# Editing a minibinder against a barnase inhibitor

The target is a barnase inhibitor from Cytophagia.

Target sequence: MANIILLSSEQGLTNFKNYKLAQIDGNKSQTLSDFYNEIEKALNLPDFEPDMELLDGLLNDLSWIRQANIAIYITHFDAFLAREKEKKMVELLSLLDATAEDWKWLDEDDDIPKKNIKILIQHSERATVILEKEEIAFITM

Starting binder: GPGGIPMTPDRQKRIRQFIRRLKRKAFETRGRAQRQAITRLFYILGFLRSIERRSRGDDRQAALRLLARLSEVIAEVEPHAERQAQ

All structures and changes in binding described here are computed predictions, not measurements.

## Candidate 1: What does methionine in place of the binder's Gly1 do?

Result: Predicted binding stays about the same. Gly1, in the opening loop, only grazes the target's Glu49, and methionine finds no lasting partner. The starting binder remains the template, the best design so far, on which each edit is made.

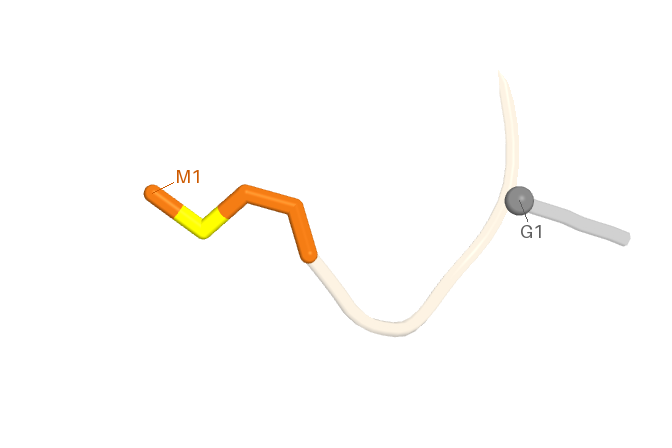
Methionine in place of Gly1, with the old binder overlaid on the new pose (old residue gray, new orange; target residues, blue in close-ups, are too distant to appear). Only one of the repeated predictions is pictured each time, with dashes for its possible hydrogen bonds; the text goes by what most predictions agree on, which may be fewer bonds.

## Candidate 2: What about leucine in place of the binder's Arg14?

Result: The edit is predicted to diminish binding. From the first helix, Arg14 forms a salt bridge with the target's Asp61 and rests against Ser63 and Ile112. Leucine cannot pair with an acid, a plausible cause, although the modelled pose is too uncertain to show its contacts.

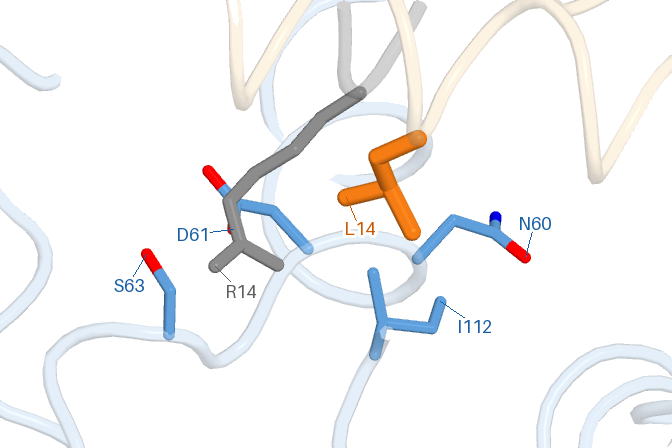
Leucine in place of Arg14, with target Asn60, Asp61, Ser63 and Ile112.

## Candidate 3: How does lysine in place of the binder's Arg14 fare?

Result: Binding is predicted to diminish. Lysine keeps the positive charge, yet this candidate cannot be placed reliably on the target. Charge alone seems insufficient: arginine's longer reach and flat guanidinium group may be needed beside the target's Asp61 and Ile112.

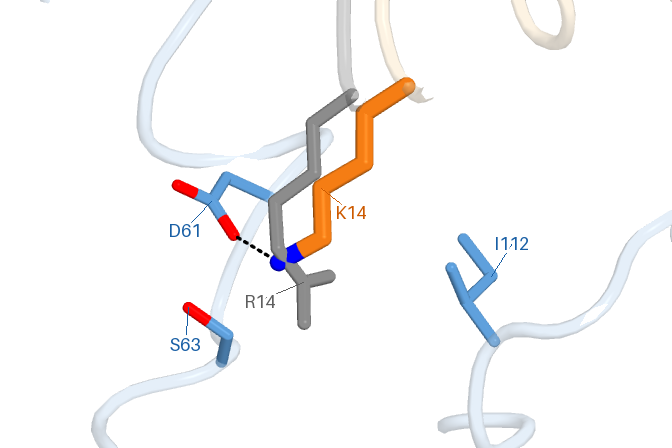
Lysine in place of Arg14, with target Asp61, Ser63 and Ile112.

## Candidate 4: What comes of phenylalanine in place of the binder's Gln36?

Result: This edit is predicted to boost binding and enters the template. Gln36, on the second helix, hydrogen-bonds to the backbone of the target's Ser94 and touches Ala98. Phenylalanine gives up that bond and lies across Ser94, Leu95 and Ala98, suggesting that this patch prefers a nonpolar cover. Elsewhere, binder Arg11 switches its salt bridge from target Asp47 to Asp61, and binder Arg32 gains one with Glu134.

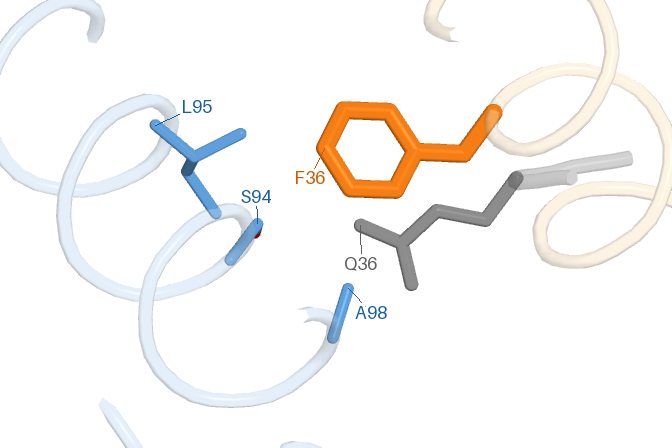
Phenylalanine in place of Gln36, with target Ser94, Leu95 and Ala98.

## Candidate 5: What does tyrosine in place of the binder's Arg54 do?

Result: Little changes in predicted binding, so the template stands. The second helix loses its salt bridge to the target's Glu49, and tyrosine makes no stable contact. The bridge may be worth little here, or a new contact between binder Ile5 and target Leu54 may offset it.

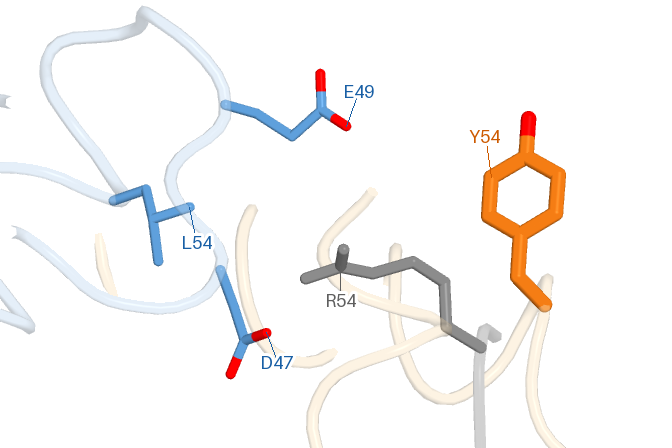
Tyrosine in place of Arg54, with target Asp47, Glu49 and Leu54.

## Candidate 6: What about proline in place of the binder's Gly1?

Result: The candidate is predicted to bind much like the template and is not kept. Glycine's backbone now hydrogen-bonds to the target's Asp47, whereas proline holds no contact. As with methionine, the tip of the chain appears to contribute little.

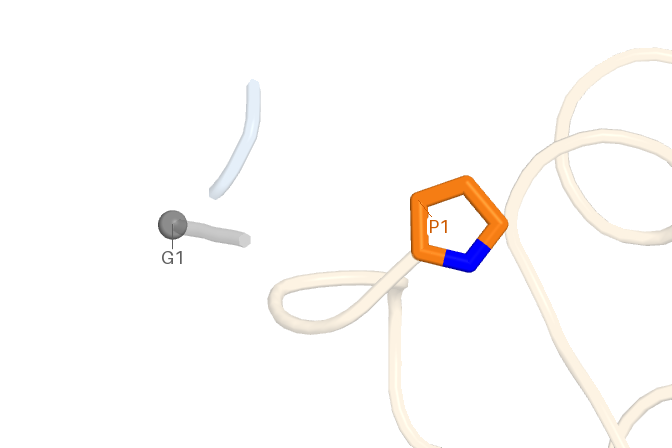
Proline in place of Gly1, with the old binder overlaid on the new pose and no target residue near enough to draw.

## Candidate 7: How does histidine in place of the binder's Ser50 fare?

Result: A large boost in binding is predicted, and this becomes the template. The small serine, on the second helix, scarcely reaches the target's Leu54. Histidine lies against Leu54 and Glu49 and hydrogen-bonds to Asp47 and Glu49. Its polar ring probably suits a site where an acidic loop meets a nonpolar side chain.

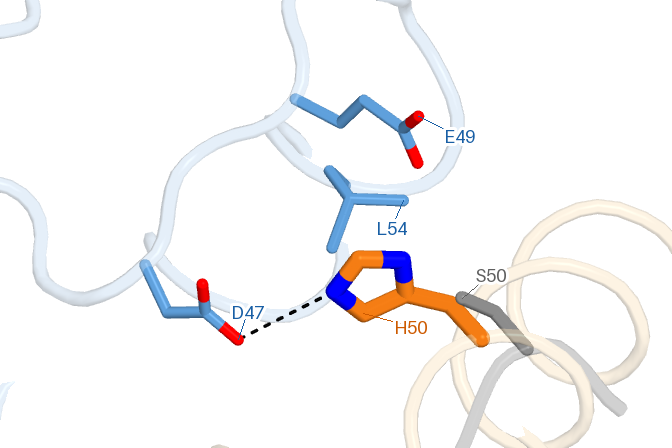
Histidine in place of Ser50, with target Asp47, Glu49 and Leu54.

## Candidate 8: What comes of phenylalanine in place of the binder's His50?

Result: Phenylalanine is predicted to diminish binding, so histidine stays. The new ring still sits against the target's Glu49 and Leu54, but it lacks the nitrogens that bonded to Asp47 and Glu49. This suggests that histidine's hydrogen bonds add something beyond filling the space.

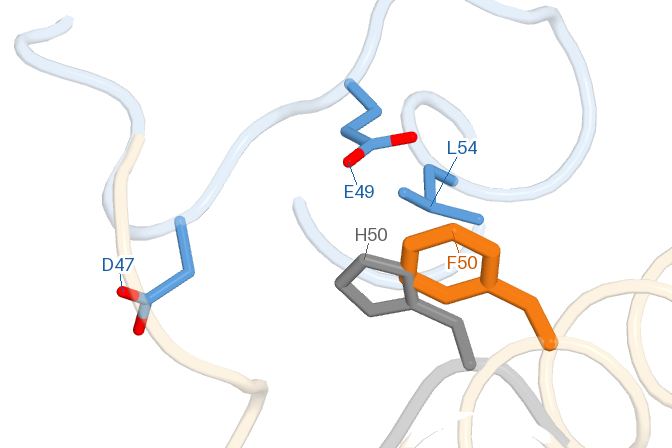
Phenylalanine in place of His50, with target Asp47, Glu49 and Leu54.

## Candidate 9: What does lysine in place of the binder's Tyr43 do?

Result: Predicted binding diminishes sharply. From the middle of the second helix, Tyr43 nestles among the target's Met52, Glu53, Asp56 and Leu95 and hydrogen-bonds to Glu91. Lysine yields no trustworthy pose. Despite the nearby acids, a slender positive chain seems a poor substitute for a broad ring.

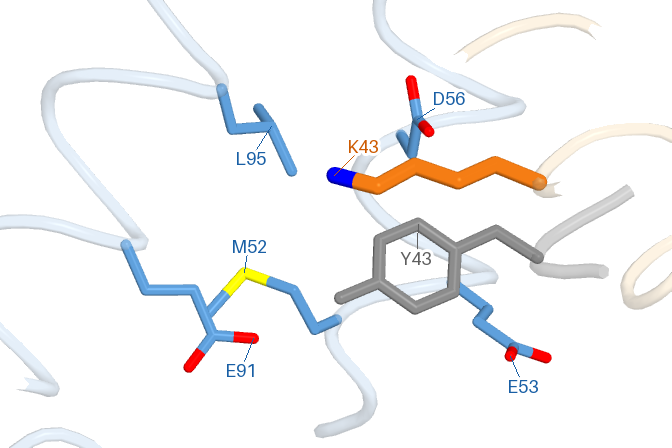
Lysine in place of Tyr43, with target Met52, Glu53, Asp56, Glu91 and Leu95.

## Candidate 10: How does tyrosine in place of the binder's Arg54 fare on this template?

Result: Here the edit is predicted to diminish binding. Arg54 now leans on the target's Asp47 and forms a salt bridge with it, while tyrosine again finds no partner. Other contacts go too, including binder Phe47 against target Leu58. The same edit was neutral before His50 arrived, so a residue's value appears to depend on its neighbors.

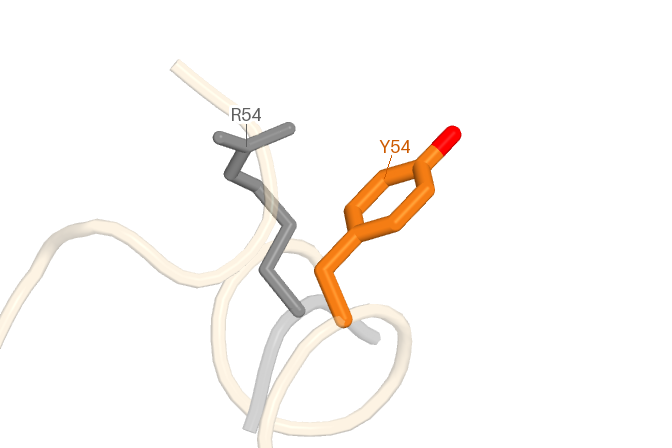
Tyrosine in place of Arg54, with the old binder overlaid on the new pose and no target residue near enough to draw.

## Candidate 11: What about glutamine in place of the binder's Arg14?

Result: It is predicted to diminish binding greatly. Glutamine still touches the target's Ile112, but loses Ser63 and trades the Asp61 salt bridge for a hydrogen bond to that residue's backbone. With leucine and lysine also falling short, the position seems to need arginine's charge and shape together.

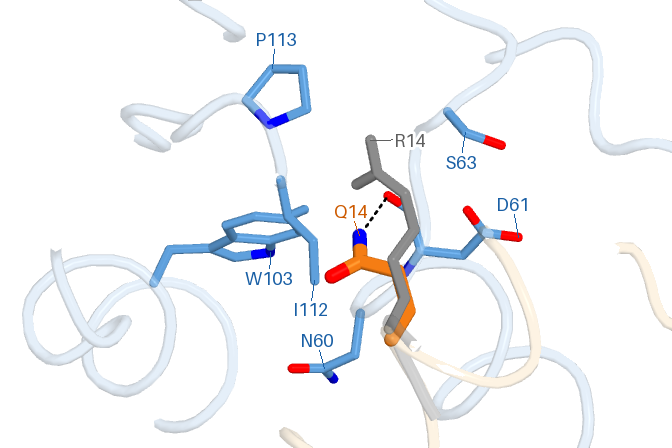
Glutamine in place of Arg14, with target Asn60, Asp61, Ser63, Trp103, Ile112 and Pro113.

## Candidate 12: What comes of leucine in place of the binder's Phe36?

Result: Predicted binding holds roughly level, and Phe36 stays. Where the ring covers the target's Ser94, Leu95 and Ala98, leucine only brushes Ser94 and Ala98. Nonpolar character may count for more here than the extent of contact.

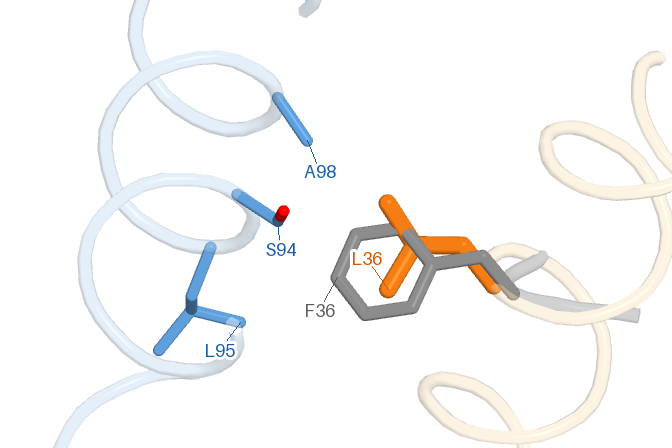
Leucine in place of Phe36, with target Ser94, Leu95 and Ala98.

## Candidate 13: What does histidine in place of the binder's Arg21 do?

Result: Histidine is predicted to boost binding and joins the template. Arg21, on the first helix, rests against the target's Leu106 with no salt bridge. Histidine instead hydrogen-bonds to Asp102 and settles against Asp102 and Trp105, so a compact polar ring seems the better fit. Nearby, binder Phe18 shifts from target Asp56 to Asp102 and Trp103, while binder Phe36 loses touch with Leu95.

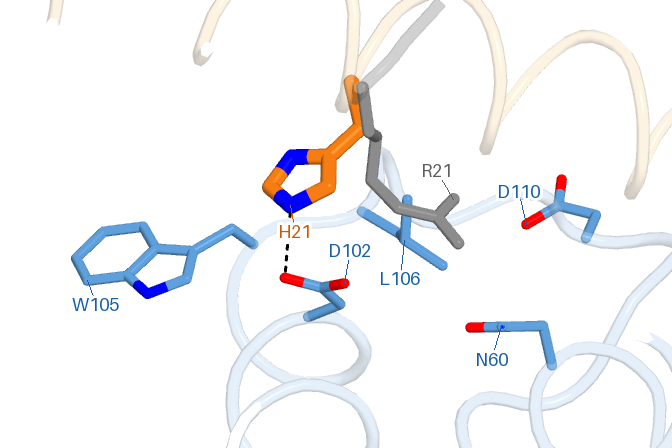
Histidine in place of Arg21, with target Asn60, Asp102, Trp105, Leu106 and Asp110.

## Candidate 14: How does aspartate in place of the binder's Tyr43 fare?

Result: The prediction is for diminished binding. Aspartate loses tyrosine's contacts with the target's Met52 and Leu95 and brings a negative charge close to Glu53 and Asp56. Repulsion probably contributes, but since positive lysine also does poorly, the missing ring is the likelier shared cause.

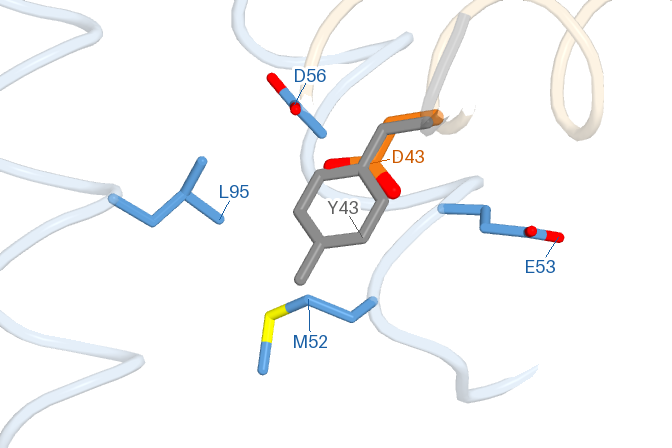
Aspartate in place of Tyr43, with target Met52, Glu53, Asp56 and Leu95.

## Candidate 15: What about histidine in place of the binder's Phe18?

Result: No clear change in binding is predicted, and the template stands. Phe18, on the first helix, touches the target's Asn60, Asp102 and Trp103. Histidine keeps Asn60, loses Trp103 and hydrogen-bonds to Asp102, while binder Lys25 loses its salt bridge to that acid. The gains and losses may cancel.

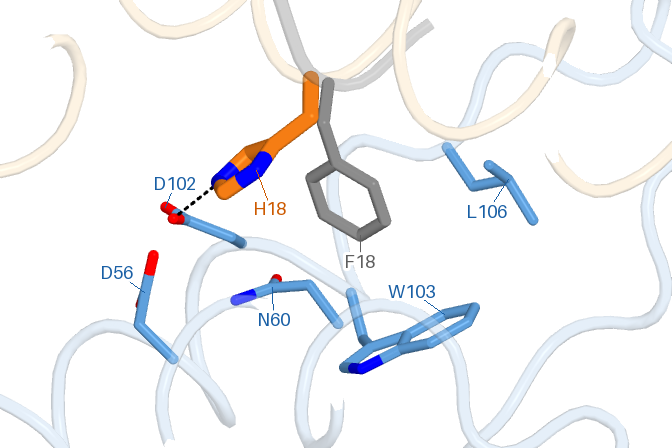
Histidine in place of Phe18, with target Asp56, Asn60, Asp102, Trp103 and Leu106.

## Candidate 16: What comes of arginine in place of the binder's Phe18?

Result: Binding is expected to stay much the same, so Phe18 remains. Arginine leaves the target's Asp102 and Trp103, hydrogen-bonds to Asn60 and forms a salt bridge with Asp56. Binder Arg40 loses its own bridge to Asp56, so the new pairing may merely replace an existing one.

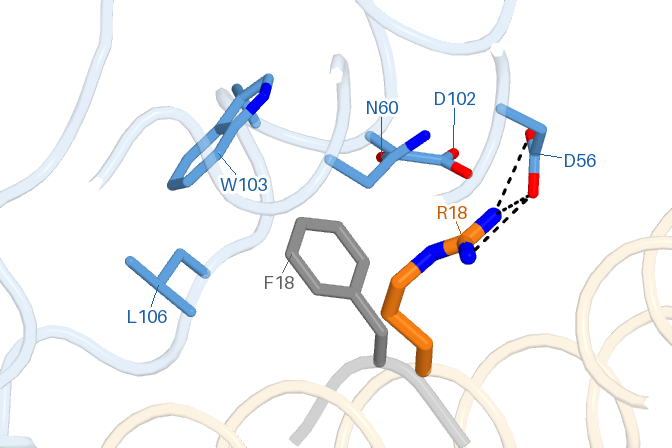
Arginine in place of Phe18, with target Asp56, Asn60, Asp102, Trp103 and Leu106.

## Candidate 17: What does glutamine in place of the binder's Arg40 do?

Result: This edit is predicted to diminish binding severely. From the second helix, Arg40 forms salt bridges with both Asp56 and Asp102 of the target. Shorter, neutral glutamine can form neither, which probably explains the loss, though its pose is too unsure to interpret.

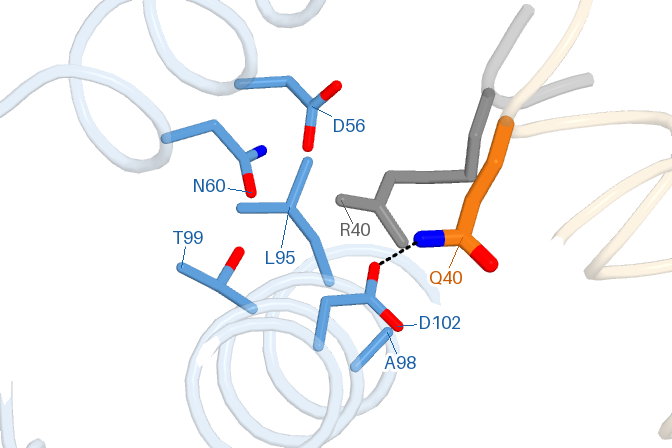
Glutamine in place of Arg40, with target Asp56, Asn60, Leu95, Ala98, Thr99 and Asp102.

## Candidate 18: How does histidine in place of the binder's Lys25 fare?

Result: Predicted binding is essentially unchanged, and lysine stays. Its salt bridge from the first helix to the target's Asp102 disappears, and histidine makes no persistent contact. That bridge may be dispensable because binder His21 and Arg40 already engage the same acid.

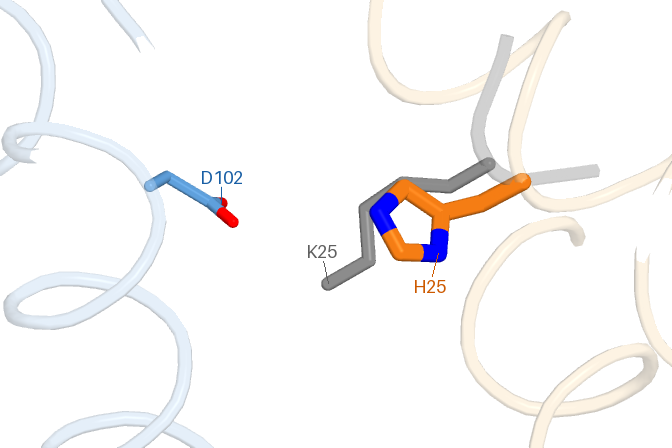
Histidine in place of Lys25, with target Asp102.

## Candidate 19: What about leucine in place of the binder's Phe36 on this template?

Result: The edit is predicted to leave binding about level and is not adopted. Phenylalanine now lies against the target's Ser94 and Ala98, which leucine only skims. Again the position seems to accept either nonpolar side chain.

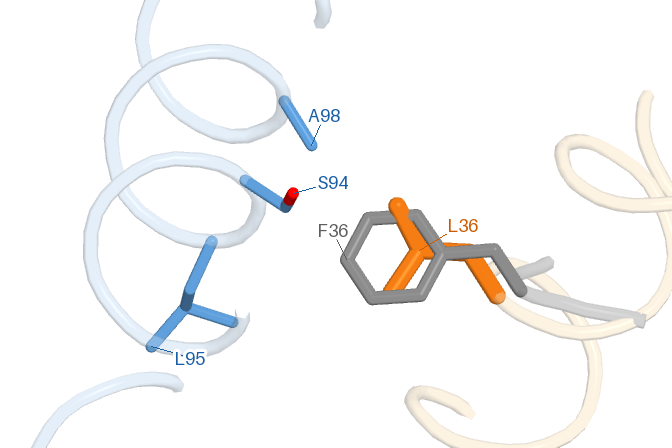
Leucine in place of Phe36, with target Ser94, Leu95 and Ala98.

## Which design comes out best?

Candidate 13 is the best overall and is predicted to bind far better than the starting binder, with a confidently modelled interface. It carries phenylalanine in place of Gln36, histidine in place of Ser50 and histidine in place of Arg21.

Final binder: GPGGIPMTPDRQKRIRQFIRHLKRKAFETRGRAQRFAITRLFYILGFLRHIERRSRGDDRQAALRLLARLSEVIAEVEPHAERQAQ

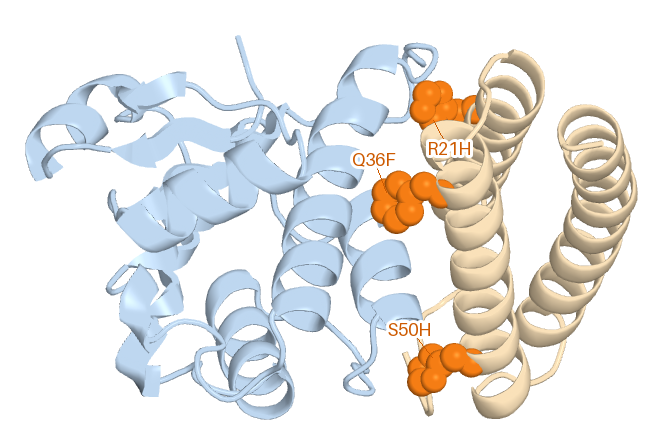
The whole final complex, with the target pale blue, the binder pale orange and side chains that differ from the start as orange spheres.

## What does this target want from a binder?

The predictions favor well-placed arginines and rings against this acidic surface. The binder's Arg40 spans the target's Asp56 and Asp102. Binder Arg14 outperforms every replacement tried; it pairs with target Asp61 in earlier templates, though in the final model it lies against Trp103 and Ile112 while binder Arg11 holds that bridge. Once His50 is present, arginine is also favored at binder position 54, facing target Asp47.

Among the rings, the predictions favor tyrosine at binder position 43, against target Met52 and Leu95. Histidine does well where it can both hydrogen-bond to an acid and rest on a nonpolar neighbor: at position 50, by target Asp47, Glu49 and Leu54, and at position 21, by target Asp102 and Trp105. Position 36 prefers a nonpolar side chain near target Ala98, either phenylalanine or leucine. Binder positions 1, 18 and 25 tolerate the edits tried.

The predictions argue against a charged side chain in place of Tyr43, a ring unable to hydrogen-bond in place of His50, and giving up the key arginines, even for lysine at position 14. Adding another partner for an acid that the binder already engages brings no predicted gain at position 18.